Biochemist: The target is a putative bacteriocin export ABC transporter from Abiotrophia: MIHLAHIDKKFGRHQVLKDVNLDVPAHSFTVIHGKSGSGKSTLLNILGLLTHYDAGQYQLFGQPAPAPYSSQAMKLRREAISYVFQNFALIDNESIEQNLKLASHYLPKSQASRQAMLAALEAVNLDLPLKTKVYTMSGGEKQRLALARLKLRDSRLILADEPTGSLDAENKTIIIQLLRSFADQGKAVLVVTHDPDFLEVADSRMELN

The starting antibody Fv is: VH: QVQLQESGPGLVKPSETLSLTCTVSGFSDEGYNLHWVRQAPGKGLEWLGVIYSDEIAYYNTPFTSRLTISVDTSKNQFSLKLSSVTAADTAVYYCARSKSGAFSHWGQGTLVTVSS VL: EIVLTQSPDFQSVTPKEKVTITCRASQSVGIFVHWYQQKPDQSPKLLIKHASFLESGIPSRFSGSGSGTDFTLTINSLEAEDAATYYCQQSSPRPFTFGQGTKLEIK

The predicted pose of the binder on its target:
């Protein structure tokens, strides 16, 4: 899925990534950990085609990765890559259904059906009606809705940036297990985090310095 | 705060329709669910289905042709109708509310006997 | 449909001893397993949610563990009031299913 060889990244004079090597296969759960400022989010943005790298090689889905902001990169982000954010990236004043419809905007109508939305909610064990307003939901429920959007899009690659950083222990465990299940179902899942609980479920680990 | 109470006839004749009501107090939540679960005498628990406050329902596979679950939110009432009953449908029937898949609140249960 | 198989079906136990009840799922259910206690002529009572999280108001002698296909309910230092039937239940996917139950008696 992902192959990085000798990746470097600078911002001005500040070297953020140096000689980074990484393999992320399908059916895998990879955890990237390290202290604040170690370049974890920068690496994730490179992998998600949101920023370029300065040196090295990046292969994505067996092909050289396209440049960020290219039409090829936009298509991959739309169809094959999904992000999970600590802040959920949901529209609080809209319903579950409305948030899911926005996520399915570019999908065939059969994949954006009411049945598809309900199946996505079942997959994340979110036991709320489609008309539920997001602002009434807990942080754990919001993050499960964000994961339901992932399921609805059927992305091949999931990139998660501190996906449990605002959650209590019970909800953190739920989110970790849902992300693990996506990897077990064939996806490549990559998580950047400080939380050691992710290490128990990881297939591979990488520390950034 | 959430309380659940089942009601309905305790005796139903074979081939007739079993009809139960669950009355719920504590409908302060905008999004809620109600499940029906039954337990034959001396047997385990069997999930029948769920309905949400927006009237979307799901049924366990063996019951899809015989079971209807409905809600009247103006009366805080949920209904179960099970048609064409046999002695195998004799059970204690529970209504229950779930949170994230766990049944946190249960009614007392009501025994329904299917007999001539 | 996911089948949950509990073990043992029945256990007779001395007070203050440790009791372990297992639940095996026919396929992975992640952590979406919950445990209930049911006393005669009473409704089930939620003990443990999401494999390991104690429900509010449940004594700390109850605990749960597991993920995937294998789950355990543990009662540390059994009390006389713990005589009951115990059920596991999965909630991912529908239909929700229950284990066949484990009846626990005090010697």
């Amino acid at each position: 899925m992902i192959h990085l060889a000798h990746i470097d990244k600078k911002f001005g004079r500040h070297q953020v990534l140096k000689d980074v090597n990484l393999d992320v296969p399908a059916h895998s759960f990879t955890v990237i950990h390290g202290k604040s400022g170690s370049g974890k989010s920068t690496l994730l943005n490179i992998l998600g085609l949101l920023t370029h790298y300065d040196a090295g090689q990046y292969q994505l889905f067996g092909q050289p990765a396209p440049a960020p902001y290219s039409s090829q990169a936009m298509k991959l982000r739309r169809e094959a890559i999904s992000y999970v954010f600590q802040n959920f990236a949901l529209i609080d004043n809209e319903s579950i259904e409305q948030n899911l419809k926005l996520a399915s905007h570019y999908l065939p109508k059969s994949q954006a059906s009411r049945q598809a939305m309900l199946a996505a909610l079942e997959a994340v064990n979110l036991d709320l009606p489609l008309k539920t307003k997001v602002y009434t939901m807990s942080g754990g429920e919001k993050q499960r809705l964000a994961l339901a959007r992932l399921k609805l899009r059927d992305s091949r690659l999931i990139l998660a940036d501190e996906p449990t950083g605002s959650l209590d222990a019970e909800n953190k465990t739920i989110i970790i297990q849902l992300l693990r299940s996506f990897a077990d179902q064939g996806k490549a899942v990559l998580v950047v985090t400080h939380d050691p609980d992710f290490l128990e479920v990881a297939d591979s680990r990488m520390e950034l310095n | 705060q959430v309380q659940l109470q089942e009601s309905g006839p305790g005796l139903v004749k074979p081939s007739e329709t079993l009809s139960l009501t669950c009355t719920v107090s504590g409908f302060s939540d905008e999004g809620y669910n109600l499940h029906w679960v039954r337990q034959a005498p001396g047997k385990g628990l069997e999930w029948l289905g769920v309905i949400y406050s927006d009237e979307i329902a799901y049924y366990n596979t063996p019951f899809t042709s015989r079971l209807t679950i409905s809600v009247d939110t103006s009366k805080n009432q949920f209904s179960l109708k099970l048609s064409s009953v046999t002695a195998a449908d004799t059970a204690v029937y529970y209504c229950a509310r779930s949170k994230s898949g766990a049944f946190s609140h249960w009614g007392q249960g009501t025994l329904v006997t299917v007999s001539s | 449909e996911i089948v949950l198989t509990q073990s043992p079906d029945f256990q007779s136990v001395t007070p203050k001893e440790k009791v372990t009840i297992t639940c095996r799922a026919s396929q992975s259910v992640g952590i979406f397993v919950h445990w209930y206690q049911q006393k005669p002529d009473q409704s089930p009572k939620l003990l443990i949610k999401h494999a390991s999280f104690l429900e509010s108001g449940i004594p700390s002698r109850f605990s749960g563990s597991g993920s995937g296909t294998d789950f355990t309910l543990t009662i540390n230092s059994l009390e006389a009031e713990d005589a009951a039937t115990y059920y596991c239940q999965q909630s991912s996917p529908r239909p929700f299913t229950f284990g066949q139950g484990t009846k626990l008696e005090i010697k």

Structural biologist: All structures and changes in binding here are computed predictions, with none checked by measurement.

Biochemist: Numbering each chain sequentially, with H: for heavy, L: for light and no prefix for the target, what does L:G30Y do?

Structural biologist: It is computed to be favorable and becomes the running best. Glycine at this CDR-L1 position has no stable contact, whereas tyrosine rests against Ser181 and hydrogen-bonds to Asp184, so its reach probably helps. H:Asp54 also gains a salt bridge to Arg114.

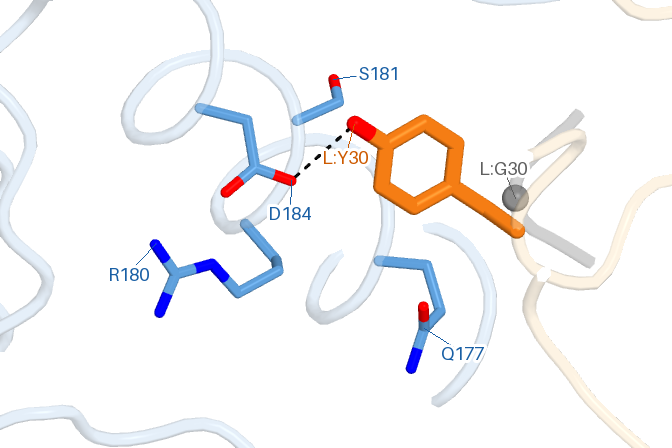
L:G30Y near Gln177, Arg180, Ser181 and Asp184, with the old side chain gray, the new one orange and target residues blue. Each close-up shows one of several predicted models, with close polar atoms joined by dashes; a bond that most other predictions lack is treated as absent in the text.

Biochemist: What about L:K49Y, in the framework?

Structural biologist: That design is far inferior by the score. L:Lys49 lies against Glu170 and forms a salt bridge that neutral tyrosine cannot make. No reliable pose emerges, so blaming the lost charge is an inference.

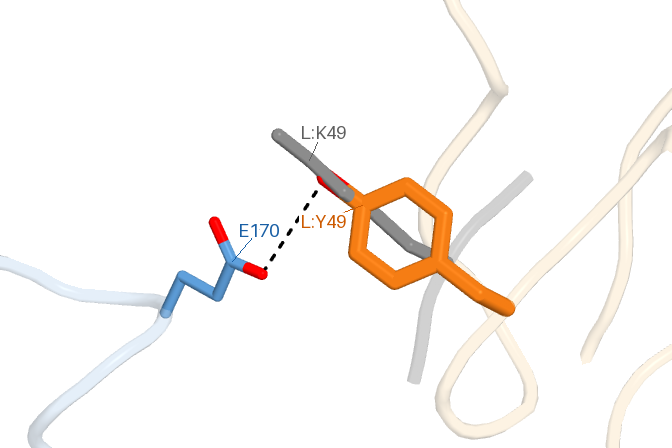
L:K49Y beside Glu170.

Biochemist: And H:S98T together with L:P93S?

Structural biologist: The pair is superior by the score, and both carry forward. In CDR-H3, threonine keeps serine's hydrogen bond to Asp127, while CDR-L3 position 93 only grazes Glu122 either way. L:Tyr30 adds packing against Gln177, Arg180 and Asp184, and L:Lys49 loses its packing against Glu170. Neither substitution can be credited alone.

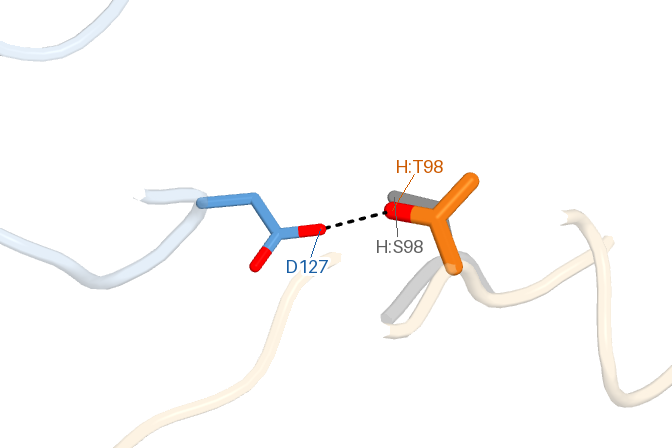
H:S98T beside Asp127.

Biochemist: How does the same exchange fare nearby, as H:S100T?

Structural biologist: It is computed to be strongly unfavorable. H:Ser100 hydrogen-bonds to Arg144 and, through its backbone, to Asp127. Threonine merely leans on Arg144, and the backbone bond from H:Gly101 to Asp127 goes too. The extra methyl may disturb this stretch of loop.

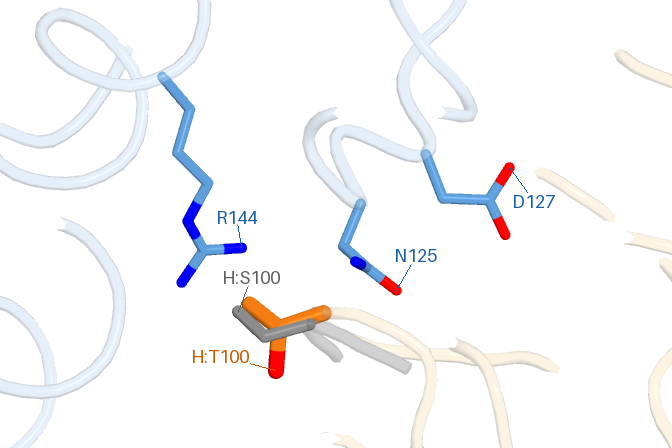
H:S100T with Asn125, Asp127 and Arg144.

Biochemist: What happens with L:S92F, in CDR-L3?

Structural biologist: This substitution is computed to be favorable and joins the running best. The contacts do not explain why. Serine scarcely meets Asn125, and phenylalanine only brushes it and Glu122. Meanwhile L:Tyr30 loses its packing against Gln177, and L:Ser91 a hydrogen bond to Asn125.

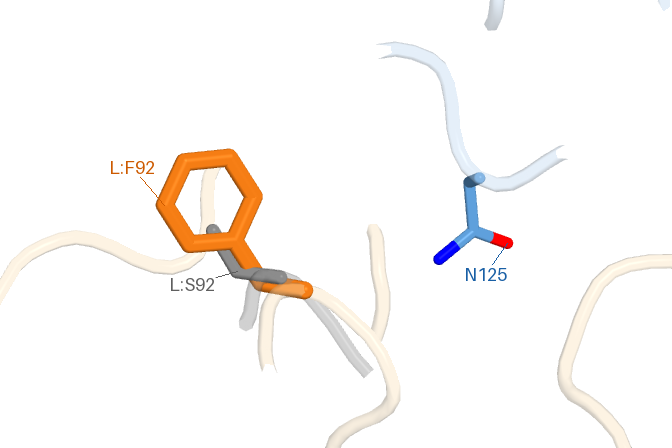
L:S92F beside Asn125.

Biochemist: And L:I31M, in CDR-L1?

Structural biologist: By the score, it is far inferior. Isoleucine sits against Ile174 and Gln177, and methionine reaches both plus Thr173, so no lost contact accounts for it. A stiffer, branched side chain may suit this helix better.

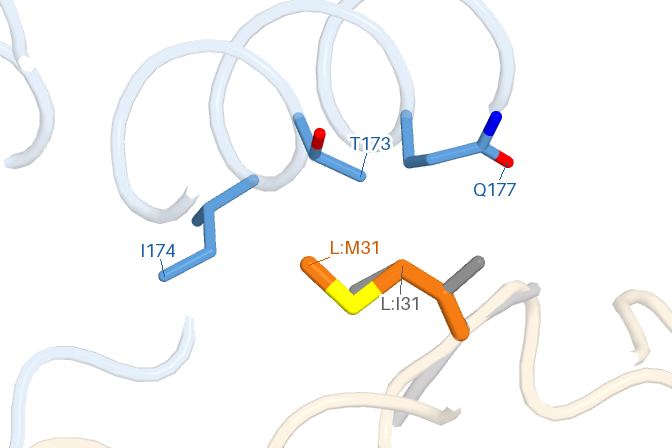
L:I31M with Thr173, Ile174 and Gln177.

Biochemist: What does H:G31W do in CDR-H1?

Structural biologist: It is computed to be unfavorable. Glycine skims Pro129 and Thr132, and tryptophan skims only Pro129. Its bulk may displace neighbors: H:Asn33 loses its hydrogen bond to the Asp127 backbone, H:Tyr52 its packing against Asp127, and H:Asp54 its packing against Pro129.

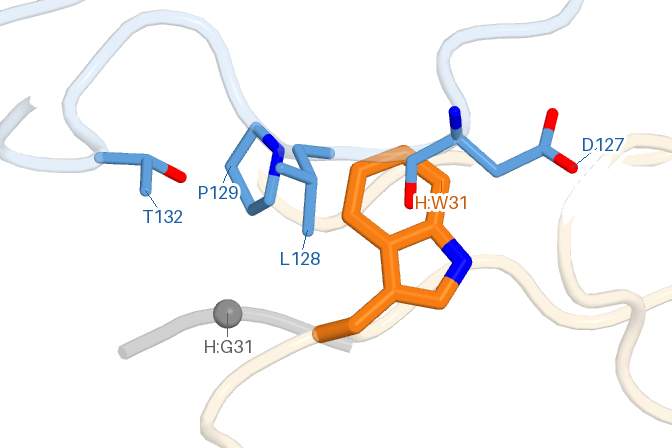
H:G31W with Asp127, Leu128, Pro129 and Thr132.

Biochemist: How does L:Y30F compare?

Structural biologist: It is far inferior to the running best by the score. Tyrosine lies along Arg180, Ser181 and Asp184, hydrogen-bonding to the last, while phenylalanine keeps only Ser181. That suggests the hydroxyl anchors the ring. Elsewhere, L:Ser91 regains its bond to Asn125, and H:Asp54 loses one to the Leu130 backbone.

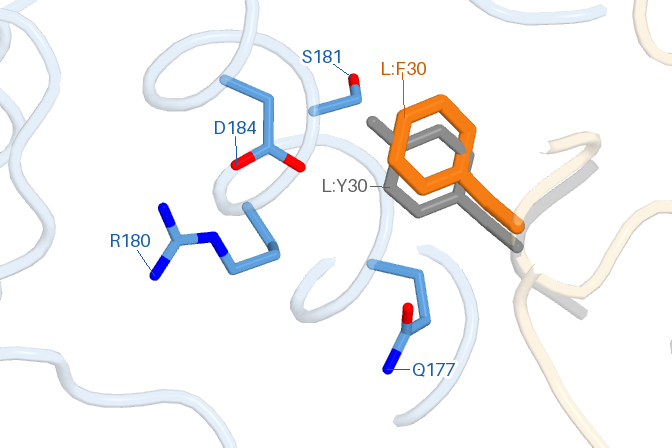
L:Y30F with Gln177, Arg180, Ser181 and Asp184.

Biochemist: What about H:I56D, in CDR-H2?

Structural biologist: It is computed to be roughly neutral, so isoleucine stays. Both residues contact Leu118, and aspartate adds a salt bridge to Arg114. The cost of stripping water from the carboxylate may cancel that gain.

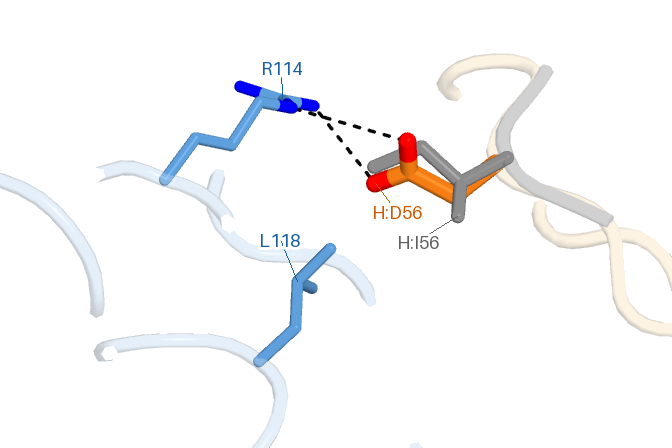
H:I56D with Arg114 and Leu118.

Biochemist: Suppose L:Y30F comes with L:S91G?

Structural biologist: The design is computed to be strongly unfavorable. Its pose is too uncertain to show what becomes of the backbone hydrogen bond from L:Ser91 to Asn125. The hydroxyl that bonds to Asp184 is again missing, and glycine may loosen CDR-L3, though its share is unclear.

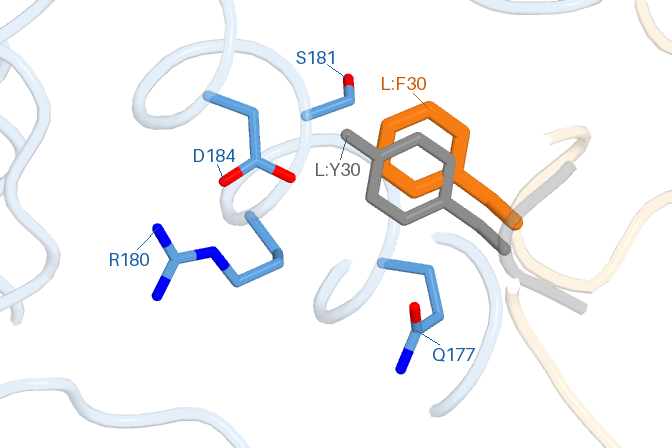
L:Y30F near Gln177, Arg180, Ser181 and Asp184.

Biochemist: And L:Y30W?

Structural biologist: That is also far inferior by the score, and the complex cannot be modelled with confidence. The larger indole presumably cannot reproduce tyrosine's fit against Arg180 and Ser181 or its bond to Asp184.

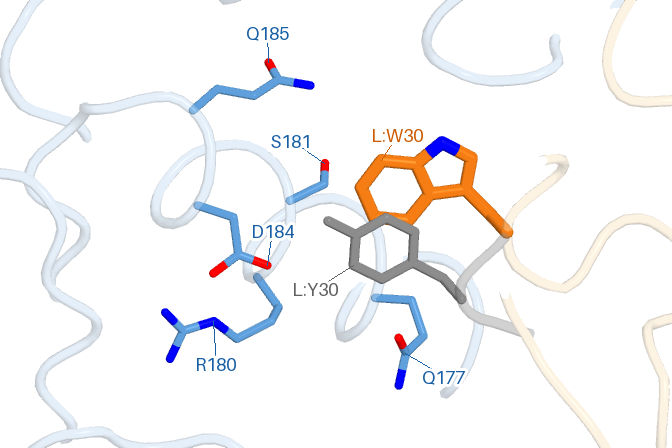
L:Y30W with Gln177, Arg180, Ser181, Asp184 and Gln185.

Biochemist: What comes of L:H50R, in CDR-L2?

Structural biologist: It is computed to be highly unfavorable. Histidine hydrogen-bonds to Glu170 and rests against Ile174. Arginine could in principle pair with the glutamate but may be too long here, and there is no dependable pose to check.

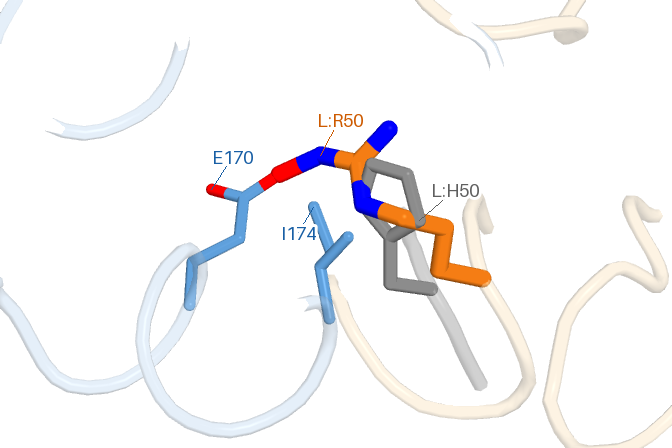
L:H50R with Glu170 and Ile174.

Biochemist: How about H:T98Y with L:S91T?

Structural biologist: Together they are far inferior by the score. H:Tyr98 trades threonine's hydrogen bond to Asp127 for packing there and a bond to Asn125, while L:Thr91 loses serine's backbone bond to Asn125. H:Tyr52 stops packing against Asp127, and H:Asp54 lets go of Pro129 and Leu130. Crowding is plausible, but neither substitution is isolated.

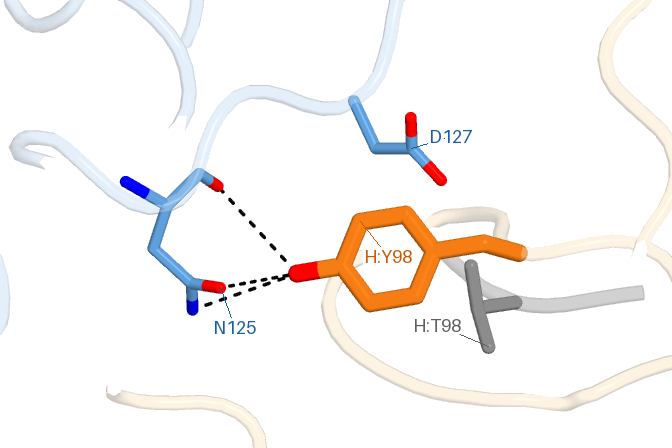
H:T98Y with Asn125 and Asp127.

Biochemist: What does L:R94K do in CDR-L3?

Structural biologist: It is about level by the score, and arginine is retained. Lysine preserves the packing and backbone hydrogen bond with Glu122 but loses the salt bridge, and H:Asp54 loses its bond to Leu130. That salt bridge seems dispensable.

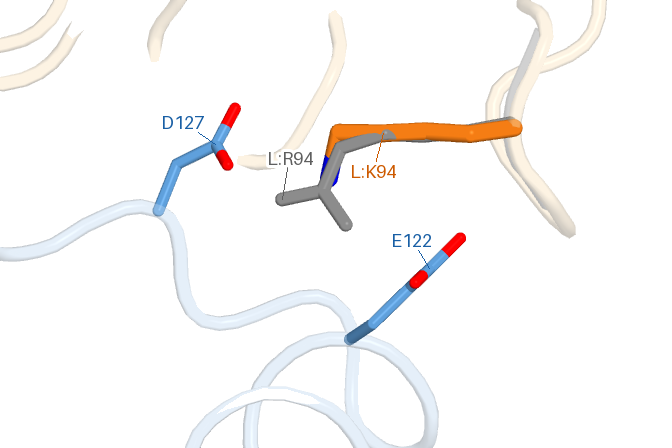
L:R94K with Glu122 and Asp127.

Biochemist: And H:Y58L, in CDR-H2?

Structural biologist: This design is superior by the score and becomes the running best. Tyrosine only brushes Leu118, and leucine has no persistent target contact. The benefit may be indirect, since H:Asp54 gains packing against Lys131 and L:Ser91 adds a hydrogen bond to Asn125.

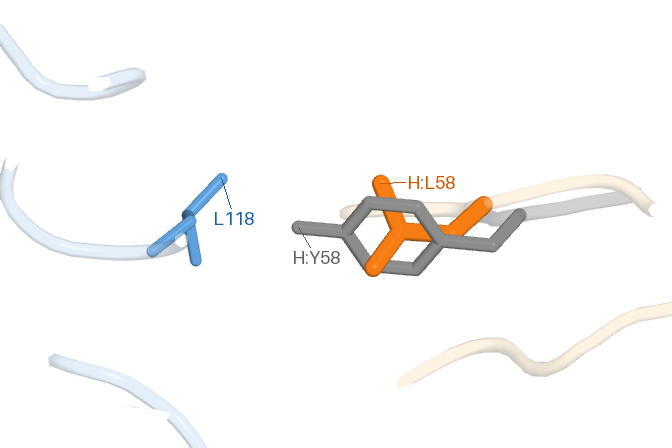
H:Y58L near Leu118.

Biochemist: What about combining L:I31H and L:K49H?

Structural biologist: The combination is computed to be strongly unfavorable. L:His31 keeps Thr173 and Gln177, hydrogen-bonding to the latter, but gives up Ile174. L:His49 still touches Glu170 without a salt bridge, and L:His50 loses its bond to that glutamate, although L:Phe32 gains contact with Gln177. Either substitution, or both, could be responsible.

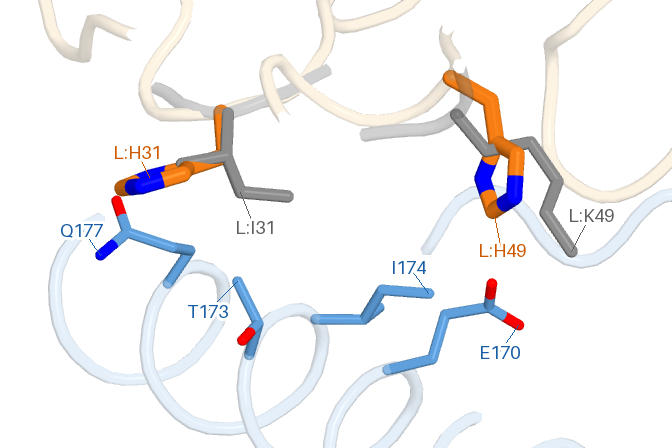
L:I31H and L:K49H with Glu170, Thr173, Ile174 and Gln177.

Biochemist: How does H:T98N fare?

Structural biologist: It is essentially unchanged by the score, so threonine stays. Asparagine loses the hydrogen bond to Asp127 and hardly contacts it. H:Asp54 leaves Lys131, L:Ile31 leaves Ile174, and L:Ser91 loses a bond to Asn125. Perhaps in compensation, L:Arg94 forms a salt bridge to Asp127 and L:Phe32 meets Gln177.

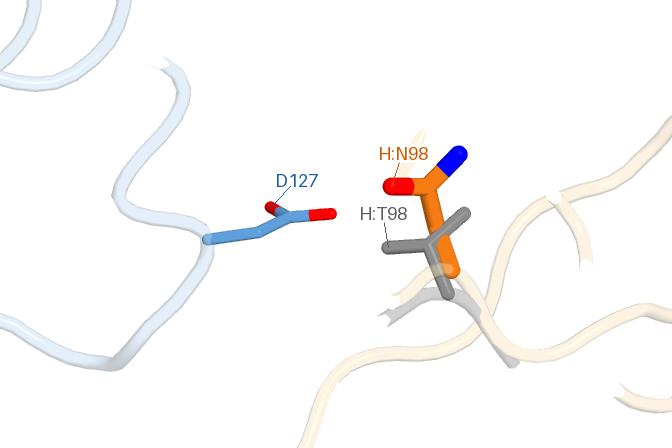
H:T98N beside Asp127.

Biochemist: Which design ranks highest overall?

Structural biologist: The one carrying H:Y58L, H:S98T, L:G30Y, L:S92F and L:P93S. It is far superior to the start by the score, with a confidently predicted interface: VH: QVQLQESGPGLVKPSETLSLTCTVSGFSDEGYNLHWVRQAPGKGLEWLGVIYSDEIALYNTPFTSRLTISVDTSKNQFSLKLSSVTAADTAVYYCARTKSGAFSHWGQGTLVTVSS VL: EIVLTQSPDFQSVTPKEKVTITCRASQSVYIFVHWYQQKPDQSPKLLIKHASFLESGIPSRFSGSGSGTDFTLTINSLEAEDAATYYCQQSFSRPFTFGQGTKLEIK

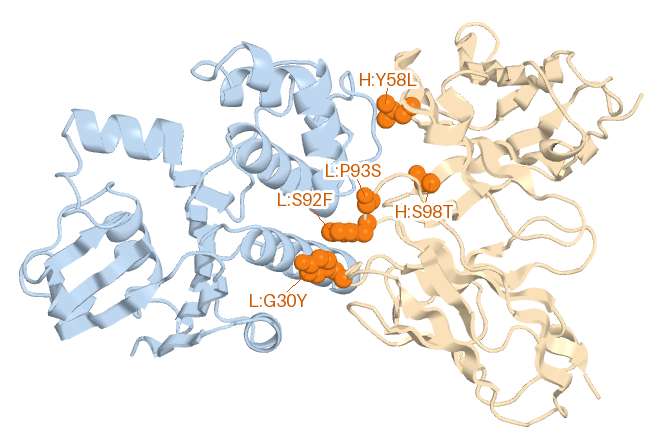
The whole final complex, with the target pale blue, the binder pale orange and side chains that differ from the start as orange spheres.

Biochemist: So what does this target want from a binder?

Structural biologist: The predictions favor hydrogen-bond donors around Asp127 in the target loop, supplied by H:Asn33, H:His35, H:Tyr52 and H:Thr98, with asparagine tolerated at the last position. H:Tyr52 and H:Asp54 cover the adjoining loop residues, and a small H:Ser100 bonds to Arg144. L:Ser91 holds Asn125, while arginine or lysine at L:94 meets Glu122, and isoleucine or aspartate at H:56 meets Leu118.

Along the helix from Ala169 to Asp184, they favor L:Tyr30 with its hydroxyl, hydrophobic packing from L:Ile31, L:Phe32 and L:Phe53, and positively charged L:Lys49 with L:His50 at Glu170. They also prefer H:Leu58 and L:Phe92, despite little direct contact.

They argue against phenylalanine or tryptophan at L:30, methionine at L:31, tyrosine at L:49 and arginine at L:50. Near the target loop, they disfavor added bulk, whether tryptophan at H:31 or just an extra methyl at H:100.